# Nanobody substitutions against a Paenibacillus spore coat protein

The target is a spore coat protein from Paenibacillus.

Target sequence: MNASQMQPLTAKELEYISDSVSNEEMLLKLTAAALAVSQNPNIQNVIQSQLGTHEQHINQLIQAMQQHQALAPTQAH

Starting nanobody, numbered sequentially along the chain: QVQLVESGGGLVQPGRSLRLSCAASGYTYIIHYAAWYRQAPGKQRELVASIVNDGSTNYADSVKGRFTISRDNGKNTVYLQMNSLKPEDTAVYYCNVEARDYWGQGTQVTVSS

The two are predicted to dock like this:
Amino acid sequence: MNASQMQPLTAKELEYISDSVSNEEMLLKLTAAALAVSQNPNIQNVIQSQLGTHEQHINQLIQAMQQHQALAPTQAH
Amino acid sequence: QVQLVESGGGLVQPGRSLRLSCAASGYTYIIHYAAWYRQAPGKQRELVASIVNDGSTNYADSVKGRFTISRDNGKNTVYLQMNSLKPEDTAVYYCNVEARDYWGQGTQVTVSS
């Protein structure tokens, strides 16, 4: 039987998610460098909050890709 | 939930080395940002070193060339190798994972003759 299953991510959706991960990883790297050179405690707190946001976004995007893997290709056709 | 346990501190003479470890448990994914901070008595907590998921590192000027941060993704463990220790390195060392505003008890490093 070819049961209808939840559709996996399209190639376009995977491309968007992959690009978003790359963008967030670059921002994480830049934000980490900014934190390391910051000397003002108030600015450091803001930068650290931004770091946490980028990490959260990366984890959410990876979870979306992992959910696609868990729904990995159903029977074609 | 995520828990952080720092270890490896101690009392050492100037010029010696210590290796700190931070074990993060409760994670089911790769740590993307990890850092070591230190706080000496009467001073504010300061960033010592950080590492991100692509291996890029940052160091405070006062420790460059002496300290090395590293990680083992398979065990969610972050390390700080501290060489050529100086009395001014005396502090409680804390690890920070995923930039959370969460601080454990830390591990005491004392560098004294």
């Amino acid at each position: 039987m070819n049961a209808s299953q939840m559709q996996p991510l399209t190639a376009k959706e995977l491309e968007y998610i992959s690009d978003s991960v790359s963008n967030e990883e670059m921002l994480l790297k830049l934000t980490a460098a900014a934190l390391a050179v910051s000397q003002n405690p108030n600015i450091q707190n803001v930068i650290q909050s931004q770091l946490g946001t980028h990490e959260q976004h990366i984890n959410q995007l990876i979870q979306a890709m992992q959910q696609h893997q868990a729904l990995a290709p159903t029977q074609a056709h | 939930q995520v828990q952080l346990v720092e270890s490896g501190g101690g009392l050492v003479q100037p010029g010696r080395s210590l290796r700190l470890s931070c074990a993060a448990s409760g994670y089911t994914y790769i740590i993307h940002y990890a850092a070591w901070y230190r706080q000496a008595p009467g001073k504010q907590r300061e960033l010592v070193a950080s590492i991100v998921n692509d291996g890029s590192t940052n160091y405070a000027d006062s420790v460059k060339g002496r300290f090395t941060i590293s990680r083992d993704n398979g065990k969610n463990t972050v390390y700080l190798q501290m060489n050529s220790l100086k009395p001014e390195d005396t502090a409680v060392y804390y690890c920070n994972v995923e930039a959370r505003d969460y601080w454990g008890q830390g591990t005491q490093v004392t560098v004294s003759s």

Every structure and change in binding described here is computed, not measured.

## p.His32Leu

If you make p.His32Leu in this binder, predicted binding goes up. The starting design has no reliable pose, whereas the variant docks with Leu32, in CDR1, against the target's Glu55 and Ile58. Leucine probably suits the nonpolar surface of the isoleucine and the glutamate's carbon stem. This variant becomes the current lead.

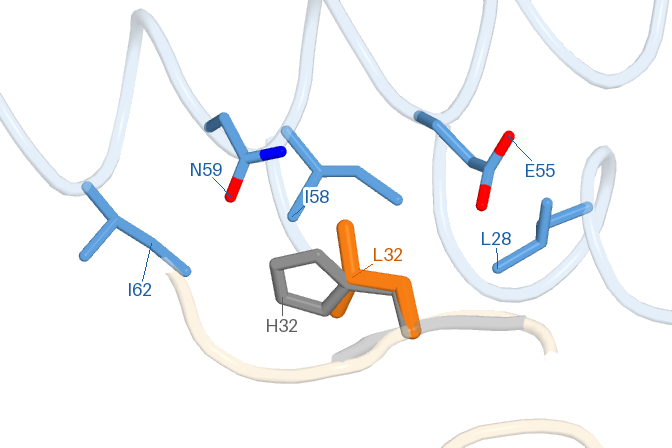
p.His32Leu near the target's Glu55 and Ile58, with the old side chain gray, the new one orange and target residues blue. Dashes in these pictures mark polar contacts in a single prediction; the text goes by what most predictions agree on, which may be fewer bonds.

## p.Tyr29Leu + p.Asn53Phe

Computed for p.Tyr29Leu + p.Asn53Phe: essentially unaltered binding. In CDR1, Tyr29 rests on the target's Asn59 and Gln63, while leucine finds no steady partner. In CDR2, Asn53 only grazes the target's Glu25 and Leu28, while phenylalanine lies against both and Lys29. Nearby, binder Asp54 gains contact as Val52 and Ser56 lose some. Gains and losses may cancel, and neither substitution is kept.

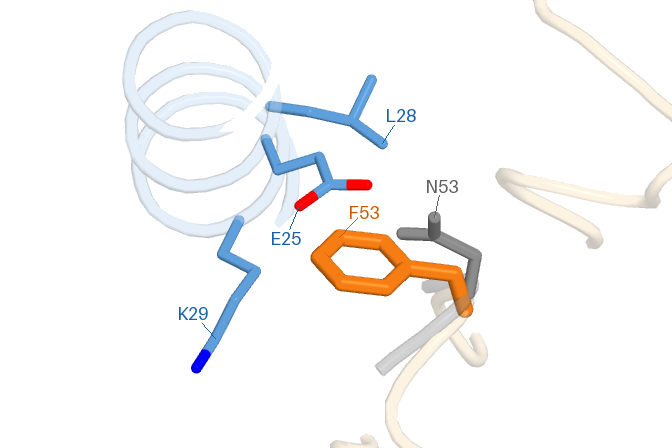
p.Asn53Phe beside the target's Glu25, Leu28 and Lys29.

## p.Ile30Val

For the p.Ile30Val variant, predicted affinity holds steady. Ile30, in CDR1, just brushes the target's Asn59, and the shorter valine makes no lasting contact. So marginal a touch apparently contributes little. Ile30 stays.

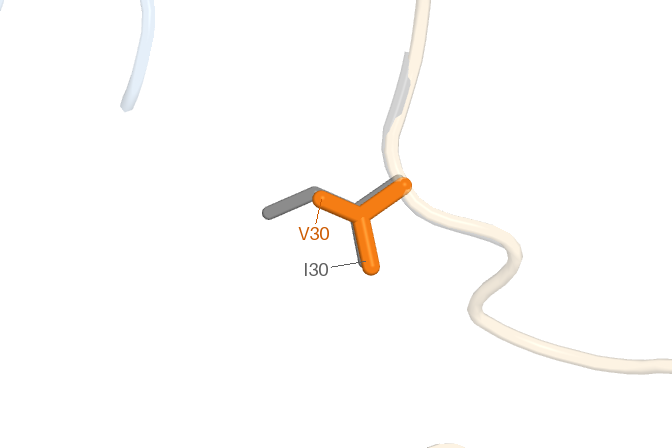
p.Ile30Val, with no target residue close enough to draw.

## p.Val52Ile

With p.Val52Ile, modelled binding stays put. Both branched, nonpolar side chains sit against the target's Leu28 and Lys29, so the extra carbon finds no new partner for CDR2. The backbone of binder Tyr33 gains a hydrogen bond to target Glu55, while binder Ser56 leaves Lys29. Val52 is retained.

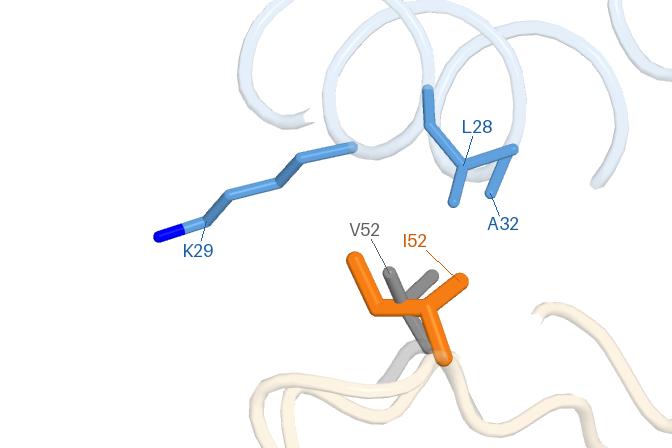
p.Val52Ile beside the target's Leu28, Lys29 and Ala32.

## p.Tyr33Val

Computed for p.Tyr33Val: much weaker binding. Tyr33, in CDR1, spans the target's Ala32, Leu51 and Glu55, and with valine the binder has no dependable pose. A small side chain probably cannot cover this largely nonpolar patch. The current lead stands.

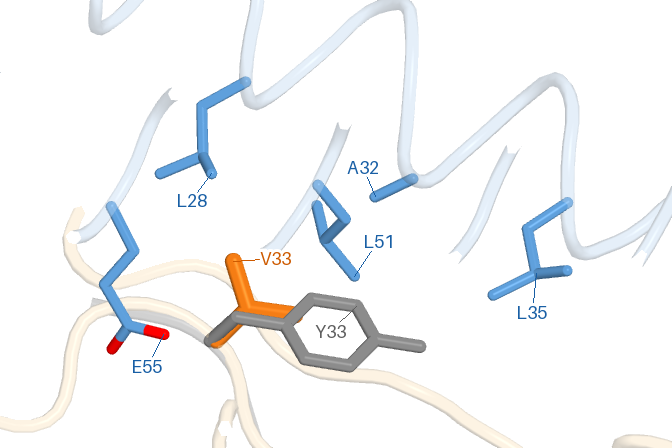
p.Tyr33Val among target residues including Ala32, Leu51 and Glu55.

## p.Tyr27Ser

For the p.Tyr27Ser variant, expected affinity is about the same. Serine gives up the faint touch that Tyr27, in CDR1, makes with the target's Asn59. Binder Ile30 now meets target Ile62, and the backbones of Ile30 and Tyr33 hydrogen-bond to target Asn59 and Glu55, respectively. The ring seems dispensable, but the substitution brings no net gain and is dropped.

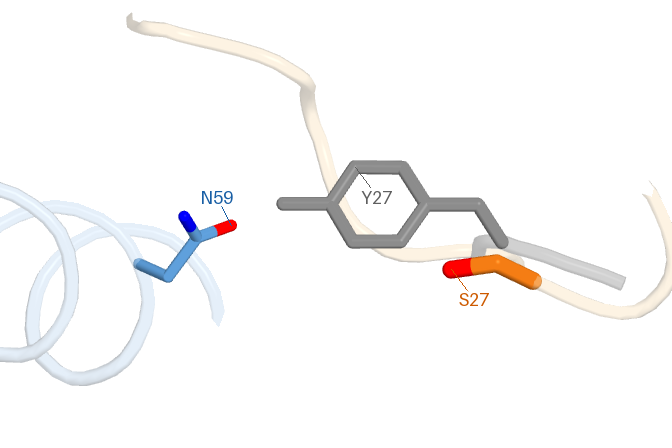
p.Tyr27Ser near the target's Asn59.

## p.Asn58Phe

If you make p.Asn58Phe, predicted binding goes up. Asn58, in CDR2, contacts the target's Ala33 and Ala36, and phenylalanine extends this to Ala32. Alanines leave a shallow, nonpolar surface on a helix, which plausibly suits a flat ring better than an amide. Binder Leu47 also meets target Leu35 and binder Ser56 hydrogen-bonds to Lys29, though Val52 loses target Leu28. Phe58 joins the current lead.

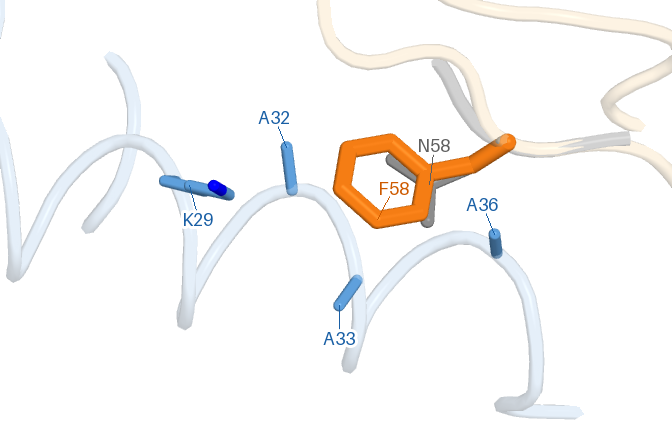
p.Asn58Phe beside the target's Ala32, Ala33 and Ala36.

## p.Val52Gln + p.Phe58Met

Computed for p.Val52Gln + p.Phe58Met: far weaker binding. In the current lead, Val52 leans on the target's Lys29 and Phe58 covers its alanine patch, but the variant cannot be placed with confidence. Glutamine adds polarity and methionine replaces a rigid ring with a flexible chain. Either could be responsible, and both are discarded.

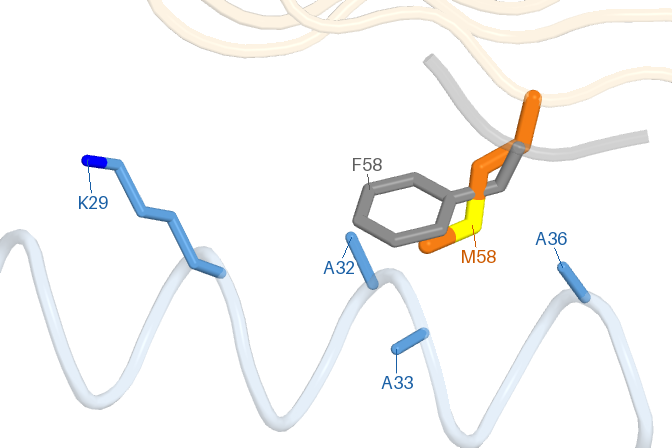
p.Phe58Met near the target's Lys29, Ala32, Ala33 and Ala36.

## p.Ala99Leu

For the p.Ala99Leu variant, predicted affinity declines sharply. Ala99, in CDR3, nestles against the target's Leu51 while its backbone hydrogen-bonds to Glu55. Leucine loses both interactions and merely skims target Gly52 and Glu55. Its bulk likely holds the backbone away from the helix, so a larger hydrophobic residue ends up making poorer contact. Ala99 stays.

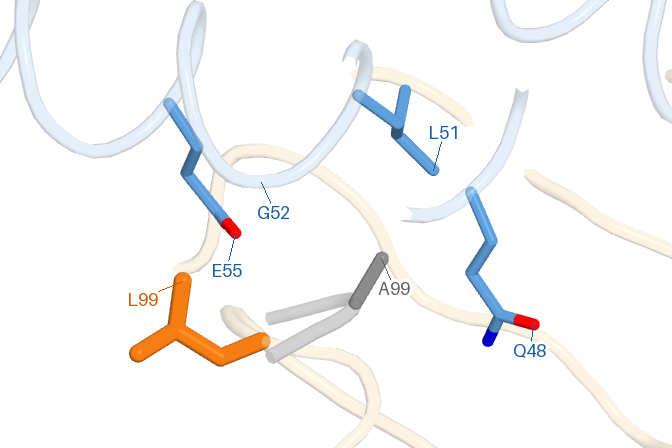
p.Ala99Leu near the target's Gln48, Leu51, Gly52 and Glu55.

## p.Tyr33Trp

With p.Tyr33Trp, modelled binding goes up. Tryptophan keeps tyrosine's contact with the target's Leu51 and trades Ala32 and Glu55 for Leu35. Together with the valine result, this suggests that the site rewards a broad ring able to bridge the leucines. CDR3 also engages further: Asn96 hydrogen-bonds to target Gln48, Ala99 rests against that glutamine, and Arg100 hydrogen-bonds to target Gln56. Trp33 is carried forward.

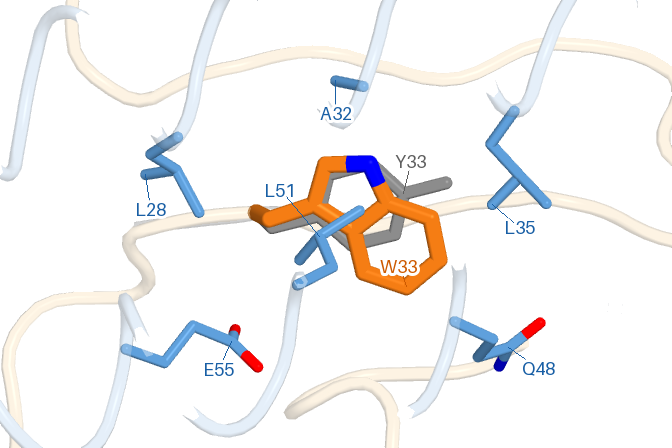
p.Tyr33Trp among target residues including Leu35, Gln48 and Leu51.

## p.Arg100Leu

Computed for p.Arg100Leu: much weaker binding. Arg100, in CDR3, lies along the target's Ser49 and Gly52 and hydrogen-bonds to Gln56. Leucine holds no stable contact, and binder Ser56 loses its bond to target Lys29. This polar stretch of target probably favors a side chain that can form hydrogen bonds. The substitution is dropped.

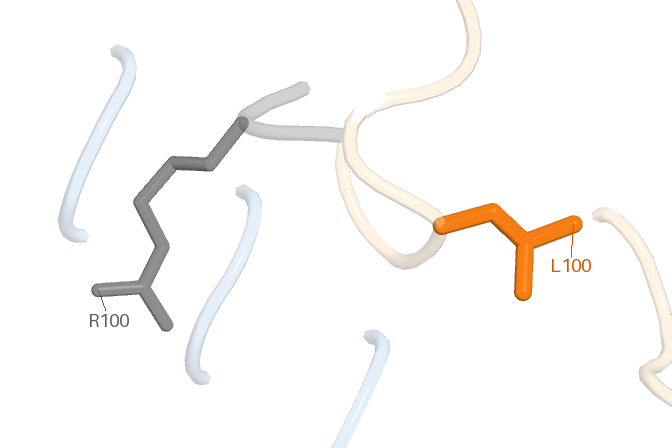
p.Arg100Leu, with the earlier binder laid onto the new pose and no target residue close enough to draw.

## p.Glu98Ser

For the p.Glu98Ser variant, expected affinity falls steeply. Glu98, in CDR3, hydrogen-bonds to the target's Asn59, while the shorter serine bonds to Glu55 instead. The backbone of binder Trp33 also gains a bond to Glu55, but Arg100 loses target Gln56. Glutamate's reach may help position the loop, although the contacts do not fully explain so large a drop. Glu98 stays.

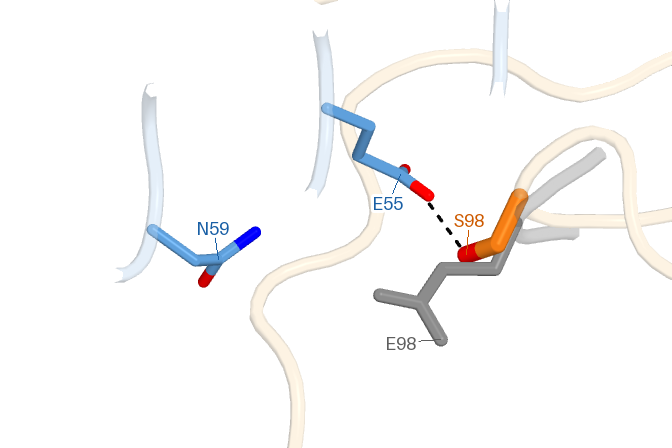
p.Glu98Ser near the target's Glu55 and Asn59.

## p.Phe58Asn

If you make p.Phe58Asn, restoring the original residue, predicted binding goes down a long way. Of the target alanines under the ring, asparagine keeps only Ala36. Binder Ser56 loses its bond to target Lys29, and Ala99 and Arg100 slip off target Gln48 and Gly52, respectively. These distant losses suggest that Phe58 steadies the whole pose, and it remains in the current lead.

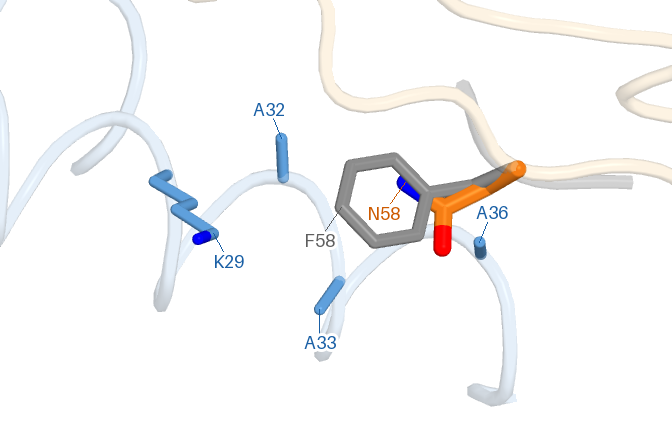
p.Phe58Asn near the target's Lys29, Ala32, Ala33 and Ala36.

## p.Arg100Asn + p.Asp101Glu

Computed for p.Arg100Asn + p.Asp101Glu: tighter binding. Asn100 gives up arginine's contacts with the target's Gly52 and Gln56, but stays against Ser49 and hydrogen-bonds to its backbone. Glu101 lightly touches target Gln56, where Asp101 has no steady contact. Given the leucine result, position 100 seems to need hydrogen bonding more than positive charge. Neither substitution can be credited alone, and both enter the current lead.

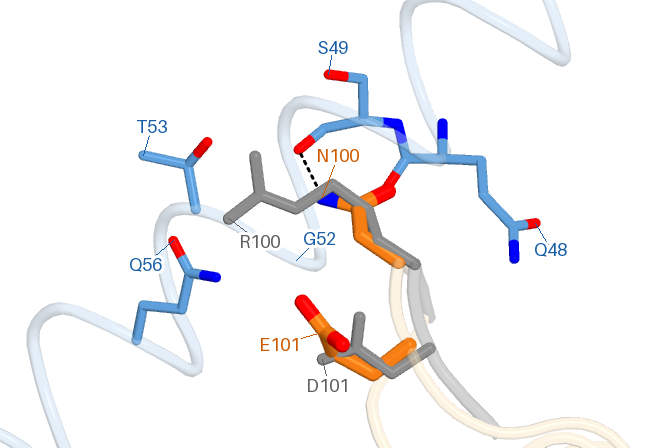
p.Arg100Asn + p.Asp101Glu near target residues including Ser49, Gly52 and Gln56.

## p.Leu32Ser + p.Asn96Ser

For the p.Leu32Ser + p.Asn96Ser variant, predicted affinity declines greatly. In the current lead, Leu32 sits against the target's Glu55 and Ile58, and Asn96 hydrogen-bonds to Gln48. The variant yields no trustworthy pose. Serine offers little nonpolar surface at 32 and may be too short at 96, but the effects cannot be separated. Neither is kept.

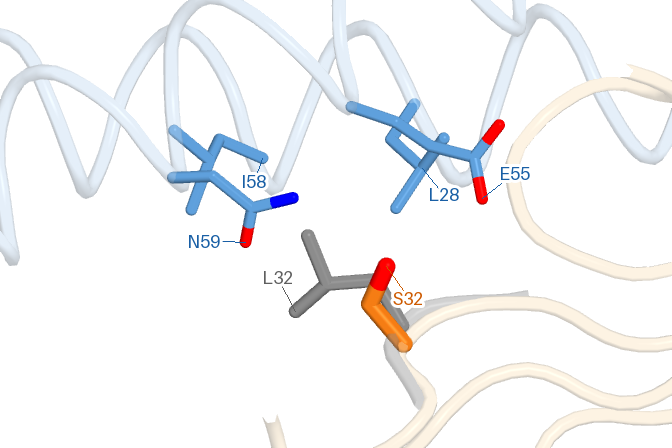
p.Leu32Ser near the target's Glu55 and Ile58, with the variant laid onto the earlier design's pose.

## p.Asn53Tyr

With p.Asn53Tyr, modelled binding goes down. Asn53 hardly reaches the target's Glu25, whereas tyrosine hydrogen-bonds to it and presses against Glu25, Leu28 and Lys29. However, binder Ser56 loses its bond to Lys29. Phenylalanine here, in its paired variant, also displaced a Ser56 contact without a net gain, so a ring may disturb its CDR2 neighbors. Asn53 stays.

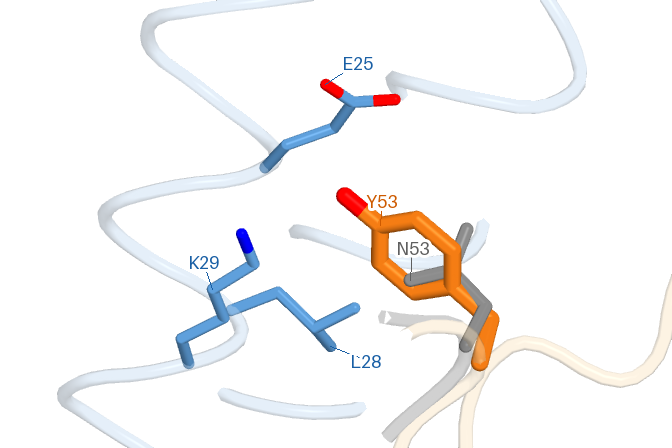
p.Asn53Tyr beside the target's Glu25, Leu28 and Lys29.

## What the predictions favor

The best design overall carries p.His32Leu + p.Tyr33Trp + p.Asn58Phe + p.Arg100Asn + p.Asp101Glu. It is predicted to bind far better than the start, with moderate confidence in its modelled interface.

Final sequence: QVQLVESGGGLVQPGRSLRLSCAASGYTYIILWAAWYRQAPGKQRELVASIVNDGSTFYADSVKGRFTISRDNGKNTVYLQMNSLKPEDTAVYYCNVEANEYWGQGTQVTVSS

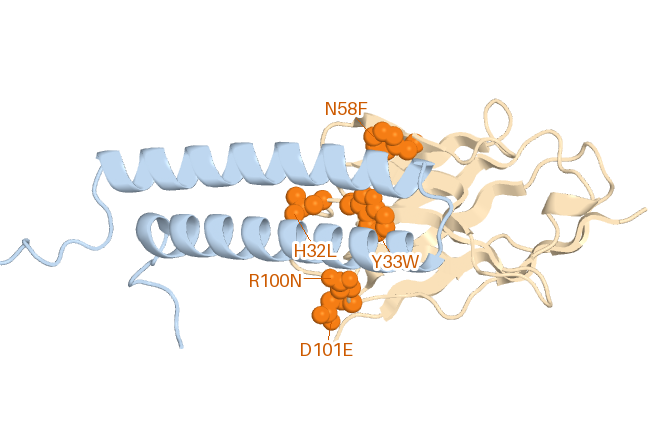
The whole final complex, with the target pale blue, the binder pale orange and side chains that differ from the start as orange spheres.

The predictions favor a hydrophobic center on the binder: leucine at 32 against the target's Glu55 and Ile58, tryptophan at 33 across its Leu35 and Leu51, and phenylalanine at 58 over its Ala32, Ala33 and Ala36. Framework Leu47 adds contact with target Leu35 and Ala36.

Around that center, they favor a close fit and polar partners. A small residue at binder position 99 lets the backbone bond to the target's Gln48 and Glu55, and position 100 suits a hydrogen-bonding side chain, best seen as asparagine alongside Glu101. Binder Tyr37 and Asn96 bond to target Gln48, while Asp54 forms a salt bridge with target Lys29 and Ser56 hydrogen-bonds to it. Glu98 is worth keeping, although its bond to target Asn59 is not among the final contacts.

The predictions argue against a small side chain at binder position 33, losing the ring at 58, leucine at 99 or 100, serine at 98 and tyrosine at 53. Trimming the peripheral residues at 27 and 30 makes little computed difference.